# An antibody Fv against 2-phosphosulfolactate phosphatase

## The starting interface

The starting design is an antibody Fv whose heavy and light chains meet 2-phosphosulfolactate phosphatase from Hyphomicrobiales, possibly a single domain of the enzyme. All structures and binding effects described here are computed, and none has been measured.

Target sequence: MWAAEKIWPGETAFILAAGPSTLALDLSRLEGRKVIAVKSAWKVYPKAGVLFFADGRWWREKQLRPGADQFAGLIVTSAQEIGDPRVTRITKIDPSNGFATKPNQVALARSSTTGAINLAIHFGATRIVLLGVDAKPAQDGRRHNHGLKWPWPAREGCWNGQIKEFAAVAPSAARMGVEIVNANPDSAVTCWPRIRFEECL

Starting design: VH: EVQLVESGGGLVQPGGSLRLSCAASGFDLEYKFIHWVRQAPGKGLEWLGEIFASSNIIDYADSVKGRFTISADTSKNTAYLQMNSLRAEDTAVYYCARLELLNFQWVLAYWGQGTLVTVSS VL: DIQMTQSPSSLSASVGDRVTITCRASQDIDDYLAWYQQKPGKAPKLLIYSASSLQSGVPSRFSGSGSGTDFTLTISSLQPEDFATYYCQQTLRTPYTFGQGTKVEIK

The predicted pose of the binder on its target:
């Protein structure tokens, strides 16, 4: 059973999710920083050290993730059905009581991003900056920062579930001494301060 | 076995153009950062730029920006360095290298043998 | 851009000597530093990454130290095959700049 080690003690971690708000950002500013990419967001920043996903379908359907099996960094999932030796498995727990405190567990239910935040906490990060966590489409209607298509239609309710999940875990971050900020001032996620990316650096 | 082989070097006149190739074997070039580095005769190493072909992520050193273009043809597993408006100071051995993640830090671990470009009347 | 300055530019030493090469960054690069060895007519070879981590297959007489702005490559007992030019490189962010090189000659 794998358990996260404190590889980023006292550091700032960046969680790069797939939301379109990152399309306007200079992601080269992330060089040298500690980055966890969520699912297909790794394509817009392949230098991320860690890739996290919770949805086993994403990994199982290779055409949905071209090249992800060649990601150079650590690949972590909560999907226990994944047998690929390149992928590290971590146990997931219910997020209703907050982030997991045991380093062999991450809390999530509806959002891979929640699990990625918990993983950064286990790595020892004391500040976490969220990129591409919008919980809404861009003004031009784009829903992702990448061009990959899902065979399953996106629903409005999926963002509402994510927002509720983040709200449920947010008090536990404060109790754990971890600051979380959202680098999208226009994000529909309101449980964390929303500030400009340039100010998070 | 990971290998990188540069080709296309030779003699060219000032103001001329030349395209170098970096043929990769033993891995899919599309999903790795490929770098170009040059070394003038008797001088040190100079980083020129990088490409990640899958996402068309490309960067250049200021010294060559606007004159050099990095590209790739993933069907041939090959990266290219197109050099235009060549000058005498571009005379160098040109290397391609693959960026590797070691202990969460990116380093140039695999290098080709280099190809010589001479810019001379 | 981050400037890397090596010292000395060249040195002469005898087999068995302890050789020390220094590298200074123009700004704090934490431990994002690599060392390369280059022999005439050959491509550079990675020796050290993360300032102090020895690459696989590199003899244990090579070591690196430092963090921040000041770094050192040490060869504890110089061997005939160590006659080469050595380069440091910052690996924090592009452009990944190199030091000017240090040529090690055998007396």
């Amino acid at each position: 059973m794998w358990a996260a080690e404190k590889i980023w003690p006292g550091e700032t971690a960046f969680i790069l999710a797939a939301g379109p708000s990152t399309l306007a950002l200079d992601l080269s500013r992330l060089e040298g920083r500690k980055v966890i990419a969520v699912k297909s967001a790794w394509k817009v920043y392949p230098k991320a050290g860690v890739l996290f996903f919770a949805d086993g379908r994403w990994w199982r359907e290779k055409q949905l993730r071209p090249g992800a099996d060649q990601f150079a960094g650590l690949i972590v999932t909560s999907a226990q059905e994944i047998g690929d030796p390149r992928v590290t498995r971590i146990t997931k727990i219910d997020p209703s009581n907050g982030f997991a405190t045991k380093p062999n567990q991450v809390a999530l239910a509806r959002s891979s991003t929640t699990g990625a935040i918990n993983l950064a906490i286990h790595f020892g990060a004391t500040r976490i900056v969220l990129l591409g966590v919008d919980a809404k489409p861009a003004q031009d209607g784009r829903r992702h920062n990448h061009g990959l298509k899902w065979p399953w239609p996106a629903r409005e309710g999926c963002w509402n579930g994510q927002i509720k999940e983040f709200a449920a875990v947010a008090p536990s971050a404060a109790r754990m001494g971890v600051e979380i900020v959202n680098a999208n001032p226009d994000s529909a996620v309101t449980c964390w301060p929303r500030i400009r990316f340039e100010e998070c650096l | 076995e990971v290998q990188l082989v540069e080709s296309g070097g030779g003699l060219v006149q000032p103001g001329g153009s030349l395209r170098l190739s970096c043929a990769a074997s033993g891995f899919d070039l599309e999903y790795k950062f490929i770098h170009w580095v040059r070394q003038a005769p008797g001088k040190g190493l100079e980083w020129l730029g990088e490409i990640f072909a899958s996402s068309n992520i490309i960067d250049y050193a200021d010294s060559v920006k606007g004159r050099f273009t990095i590209s790739a043809d993933t069907s041939k597993n090959t990266a290219y360095l197109q050099m235009n408006s060549l000058r005498a100071e571009d005379t160098a051995v040109y290397y391609c290298a693959r960026l590797e993640l070691l202990n969460f830090q990116w380093v140039l671990a695999y290098w080709g043998q280099g190809t010589l470009v001479t810019v001379s009347s | 851009d981050i400037q890397m300055t090596q010292s000395p530019s060249s040195l002469s030493a005898s087999v068995g000597d302890r050789v020390t090469i220094t590298c200074r960054a123009s700004q704090d690069i934490d431990d994002y530093l690599a060392w390369y060895q280059q022999k005439p007519g050959k491509a550079p070879k990675l020796l050290i990454y993360s300032a102090s981590s020895l690459q696989s297959g590199v003899p244990s007489r090579f070591s690196g130290s430092g963090s921040g702005t000041d770094f050192t490559l040490t060869i504890s007992s110089l061997q005939p095959e160590d006659f080469a030019t050595y380069y440091c490189q910052q690996t924090l962010r592009t452009p990944y700049t190199f030091g000017q090189g240090t040529k090690v000659e055998i007396k």

Numbering runs sequentially along each chain rather than following an antibody scheme. Target K47 lies at the center of the site, flanked by heavy F33 and W106, salt-bridged to heavy E50 and hydrogen-bonded to light Y96. On one side, heavy CDR-H2 covers target W42, K43 and P46, while CDR-H1 reaches target P66, G67 and Q70. On the other, heavy CDR-H3 rests against target I7, G49 and A72, and the light chain meets target E31, G32 and K34.

Each variant is compared with the parent sequence, meaning the best design up to that point.

## The heavy chain around target K47

Heavy L99D, in CDR-H3, is predicted to weaken binding greatly. The leucine only grazes target K47, and the aspartate variant has no reliable placement on the target. So marginal a contact does not explain the loss, though a charge here may disturb the base of the loop.

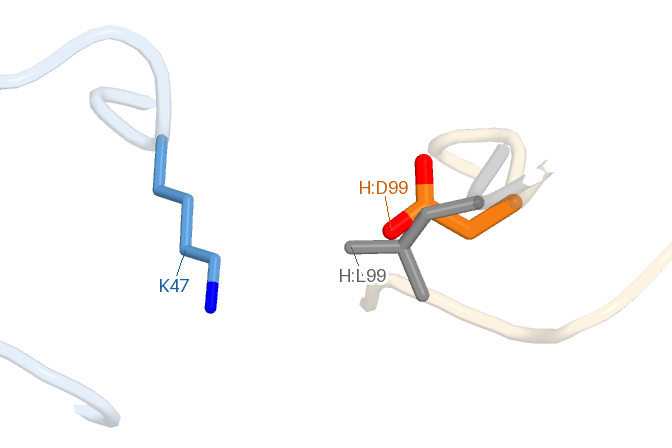
Heavy L99D is overlaid on the parent pose near target K47, with the old side chain in gray, the new one in orange and target residues in blue. In every panel, a dashed line is a polar contact in that particular model; the discussion ignores those that don't recur across predictions.

The CDR-H1 swaps heavy D28T and F33V together underperform badly in silico. In the parent, heavy D28 touches and hydrogen-bonds to target Q70, and heavy F33 lies against target P46 and K47. The variant cannot be positioned with confidence. Valine probably covers less surface than the ring, but the two swaps cannot be separated.

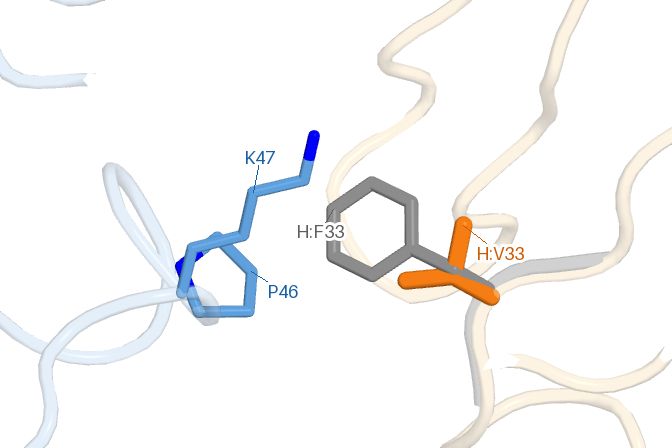
Heavy F33V is laid onto the parent pose beside target P46 and K47.

Heavy F33R alone is predicted to bind far worse, again without a dependable pose. Phenylalanine offers a flat, nonpolar face to target P46 and the hydrocarbon stem of target K47. Arginine likely fits that surface poorly and brings a positive charge close to the lysine.

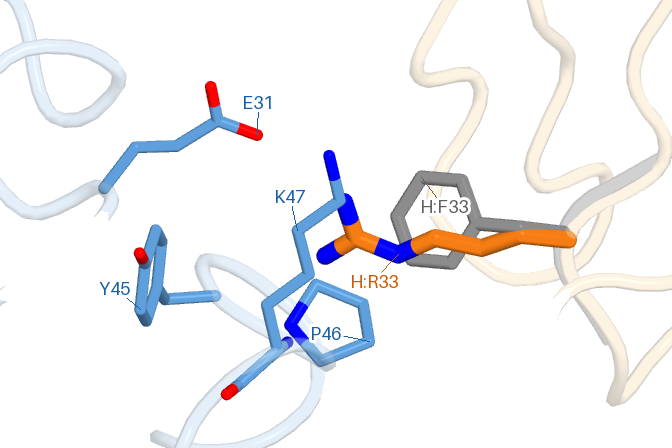
Heavy F33R is overlaid on the parent pose among target E31, Y45, P46 and K47.

A large predicted loss of binding follows heavy W106D. This CDR-H3 tryptophan rests against target K47 and A72 and hydrogen-bonds to the K47 backbone. With aspartate, no convincing complex emerges, suggesting that a charge opposite to the lysine's cannot replace the ring.

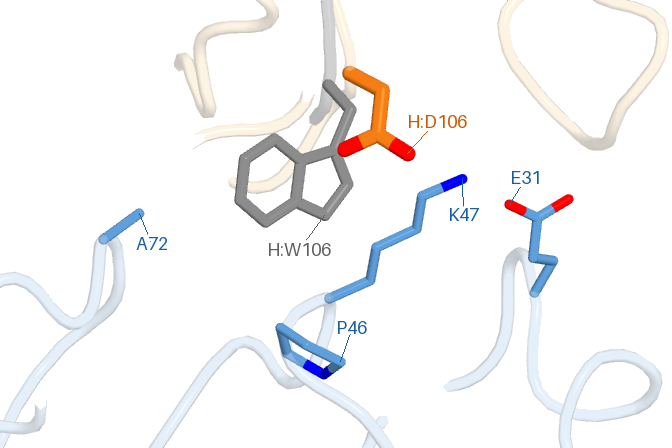
Heavy W106D is shown on the parent pose with target E31, P46, K47 and A72.

Heavy W106Q also underperforms by a wide margin in silico and leaves the pose uncertain. Glutamine is neutral and can donate a hydrogen bond, so the likely deficit shared with aspartate is the missing broad surface against target K47 and A72. The starting design remains the parent.

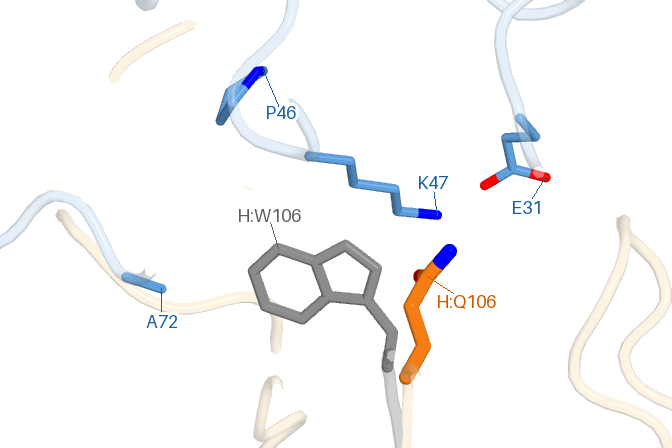
Heavy W106Q is laid onto the parent pose near target E31, P46, K47 and A72.

## Light CDR-L3 and target E31

Light R93K is predicted to strengthen binding. Both arginine and lysine lie against target E31, so a positive side chain stays beside the acid, while light Y96 loses its hydrogen bond to that residue. These contacts do not account for the gain. The variant becomes the parent sequence.

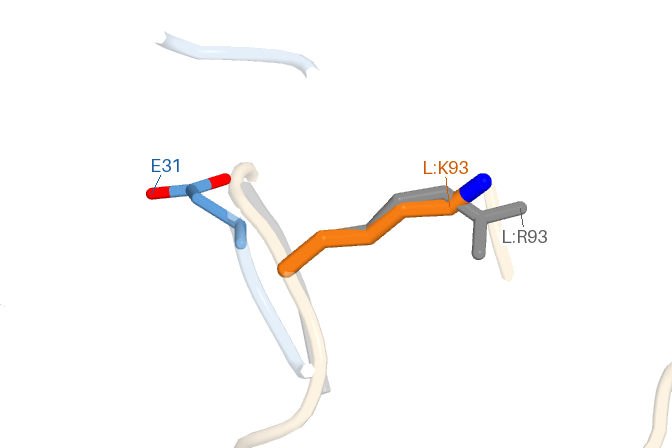
Light R93K is shown next to target E31.

## The loops around the rim of the site

Heavy K32Y, in CDR-H1, is predicted to bind much worse. In the current parent, the lysine hydrogen-bonds to the backbone of target Q70. Tyrosine keeps no consistent contact, and the Fv adopts a different pose. A slender, flexible donor may reach that backbone more easily than a rigid ring does.

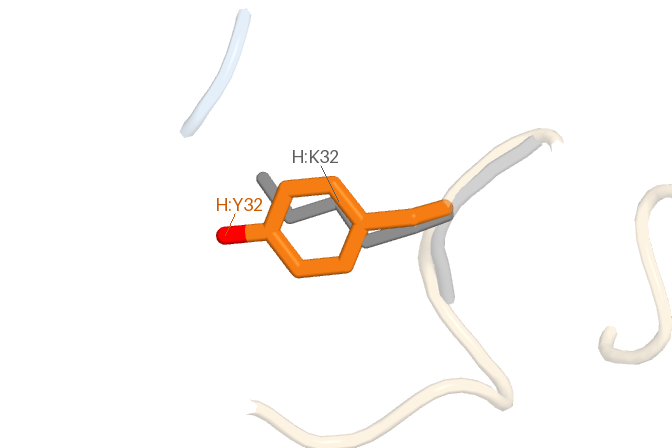
Heavy K32Y is shown with the parent binder laid onto the new pose and no target residue close enough to draw.

The swap heavy F104Y is predicted to weaken binding. The CDR-H3 phenylalanine sits against target I7 and G49, whereas tyrosine has no lasting contact. The pose shifts, and heavy D28 no longer leans against target Q70. The added hydroxyl is probably hard to accommodate on this largely nonpolar patch.

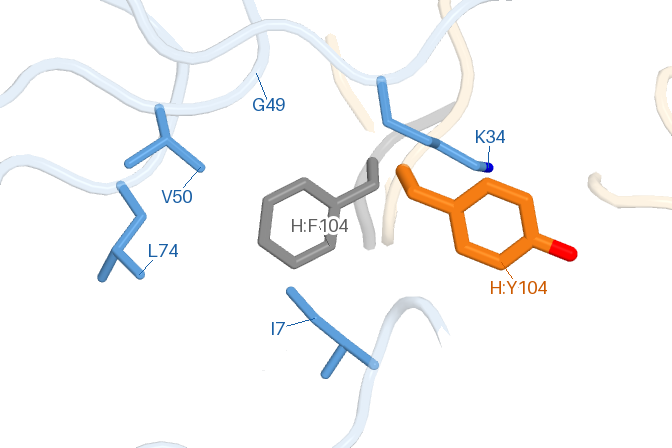
Heavy F104Y is shown with target I7, K34, G49, V50 and L74.

Combining heavy K32Y with heavy S54F gives a variant that underperforms in silico. The tyrosine only brushes target Q70, heavy D28 loses its contacts there, and heavy Y31 leaves target P66. In CDR-H2, heavy F54 trades the serine's hydrogen bond to target K43 for contact with target W42, K43 and P66, and heavy S55 settles against K43. The loss is smaller than with heavy K32Y alone, suggesting that the phenylalanine partly compensates.

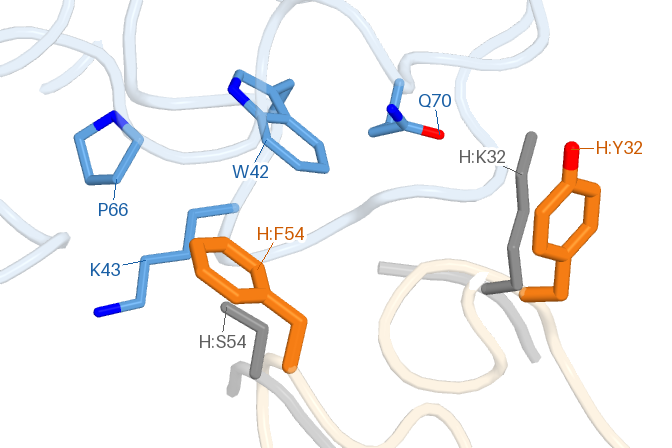
Heavy S54F and K32Y are shown with target W42, K43, P66 and Q70.

Heavy W106E paired with light T94F is predicted to bind worse. The parent's tryptophan contacts target K47 and A72, and its threonine hydrogen-bonds to target E31 through both backbone and side chain. The variant takes a different pose, with heavy E106 salt-bridged to target R60 and K62 and light F94 against target E61. These new contacts apparently do not repay the loss of the original ones, although neither swap is isolated.

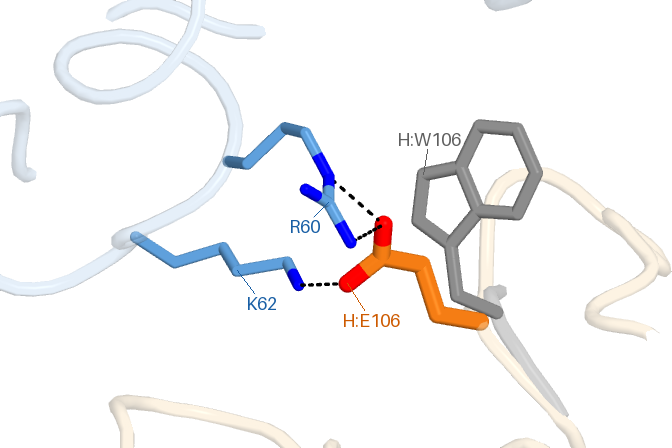
Heavy W106E is shown near target R60 and K62, with the parent binder laid onto the new pose.

Heavy S54F together with heavy L101F outperforms the parent in silico. Heavy F54 again replaces a hydrogen bond to target K43 with contact across target W42, K43 and P66. In CDR-H3, the leucine touches only target A72, while heavy F101 also spans target G49 and G73, where the absence of side chains plausibly lets a ring lie close to the backbone. Heavy S55 gains contact with target K43 and light Y96 regains its bond to target E31, though heavy D28 releases target Q70. Broader aromatic coverage may explain the gain, but neither swap can take sole credit. Both are carried into the new parent sequence.

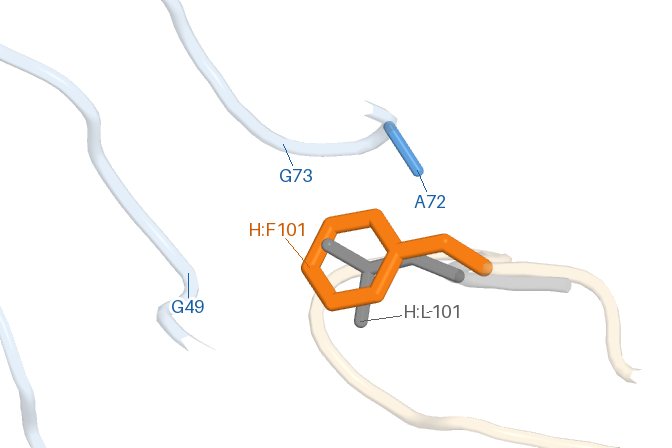
Heavy L101F is shown against target G49, A72 and G73.

## The heavy chain along target W42 to K47

The CDR-H2 pair heavy F52M and S55K is predicted to weaken binding sharply. Heavy F52 normally rests against target W42 and P46, while heavy S55 touches target K43 and hydrogen-bonds to its backbone. The variant has no trustworthy pose. Losing the ring, placing a lysine beside target K43, or both could be responsible.

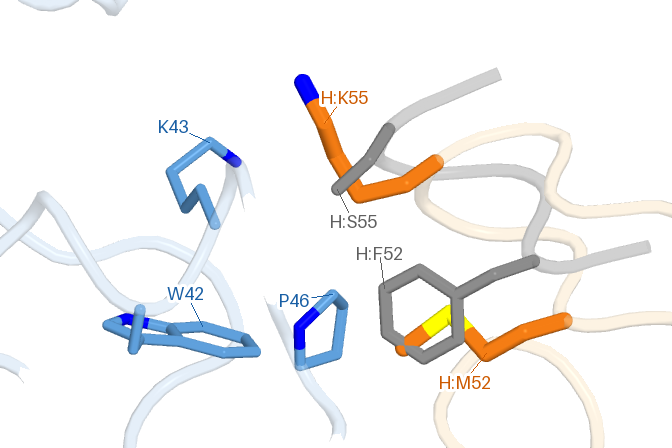
Heavy S55K and F52M are shown with target W42, K43 and P46.

Heavy F33K underperforms severely in silico. The ring's contact with target P46 and K47 gives way to an uncertain placement of the Fv. Valine, arginine and lysine all lack an aromatic face, which is plausibly the common problem, and the latter two may also repel target K47.

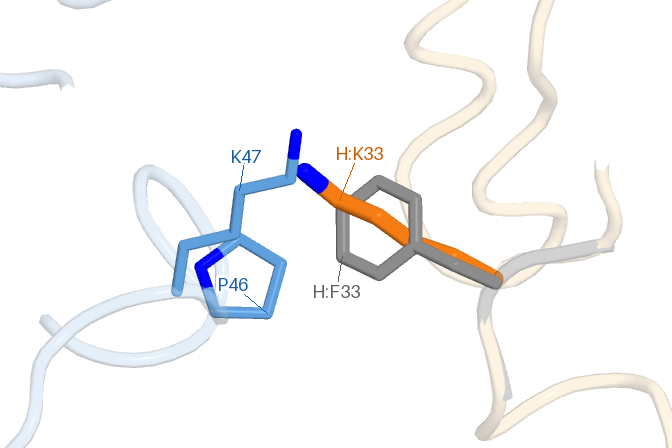
Heavy F33K is overlaid on the parent pose beside target P46 and K47.

With heavy F54L and S55Q, the Fv is predicted to bind far worse. Leucine retains target W42 and K43 but misses P66. Glutamine still touches target K43 but lacks the serine's backbone hydrogen bond, while heavy K32 gains one to the backbone of target Q70. A looser CDR-H2 fit is a plausible cause, though each swap's share is unknown. The parent is retained.

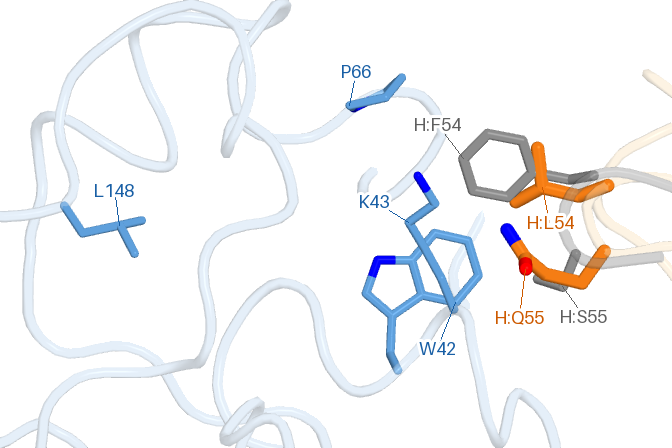
Heavy F54L and S55Q are shown with target W42, K43, P66 and L148.

## The interface as a whole

The best design carries light R93K, heavy S54F and heavy L101F. It is predicted to bind far better than the start, with a confidently modelled interface.

Final design: VH: EVQLVESGGGLVQPGGSLRLSCAASGFDLEYKFIHWVRQAPGKGLEWLGEIFAFSNIIDYADSVKGRFTISADTSKNTAYLQMNSLRAEDTAVYYCARLEFLNFQWVLAYWGQGTLVTVSS VL: DIQMTQSPSSLSASVGDRVTITCRASQDIDDYLAWYQQKPGKAPKLLIYSASSLQSGVPSRFSGSGSGTDFTLTISSLQPEDFATYYCQQTLKTPYTFGQGTKVEIK

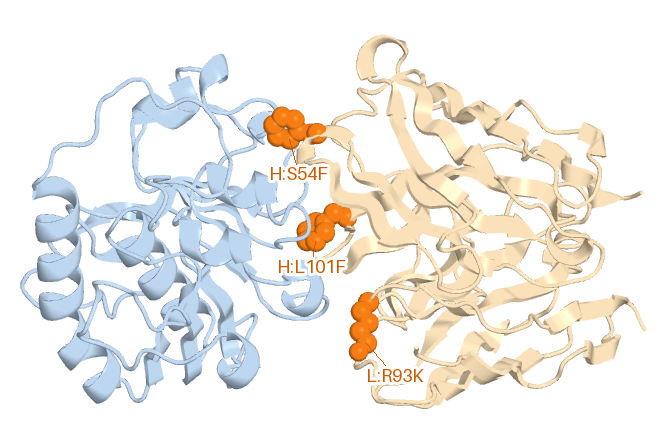
The final complex shows the target in pale blue, the binder in pale orange and the side chains that differ from the start as orange spheres.

The predictions favor aromatic cover for target P46 and K47 from heavy F33 and W106, with heavy E50 and light Y96 as the lysine's polar partners. The favored design also sets phenylalanines at heavy 52 and 54 against the target's W42 region, and at heavy 101 and 104 over the patch formed by target I7, G49 and A72 to L74. A small serine at heavy 55 reaches the target K43 backbone. Around target E31, lysine is preferred to arginine at light 93, with light T94 and Y96 supplying hydrogen bonds.

The predictions disfavor small or charged replacements for heavy F33, polar or acidic replacements for heavy W106, aspartate at heavy 99, and tyrosine at heavy 32 or 104. Above all, they favor keeping the rings around target K47, even where a charged side chain looks complementary.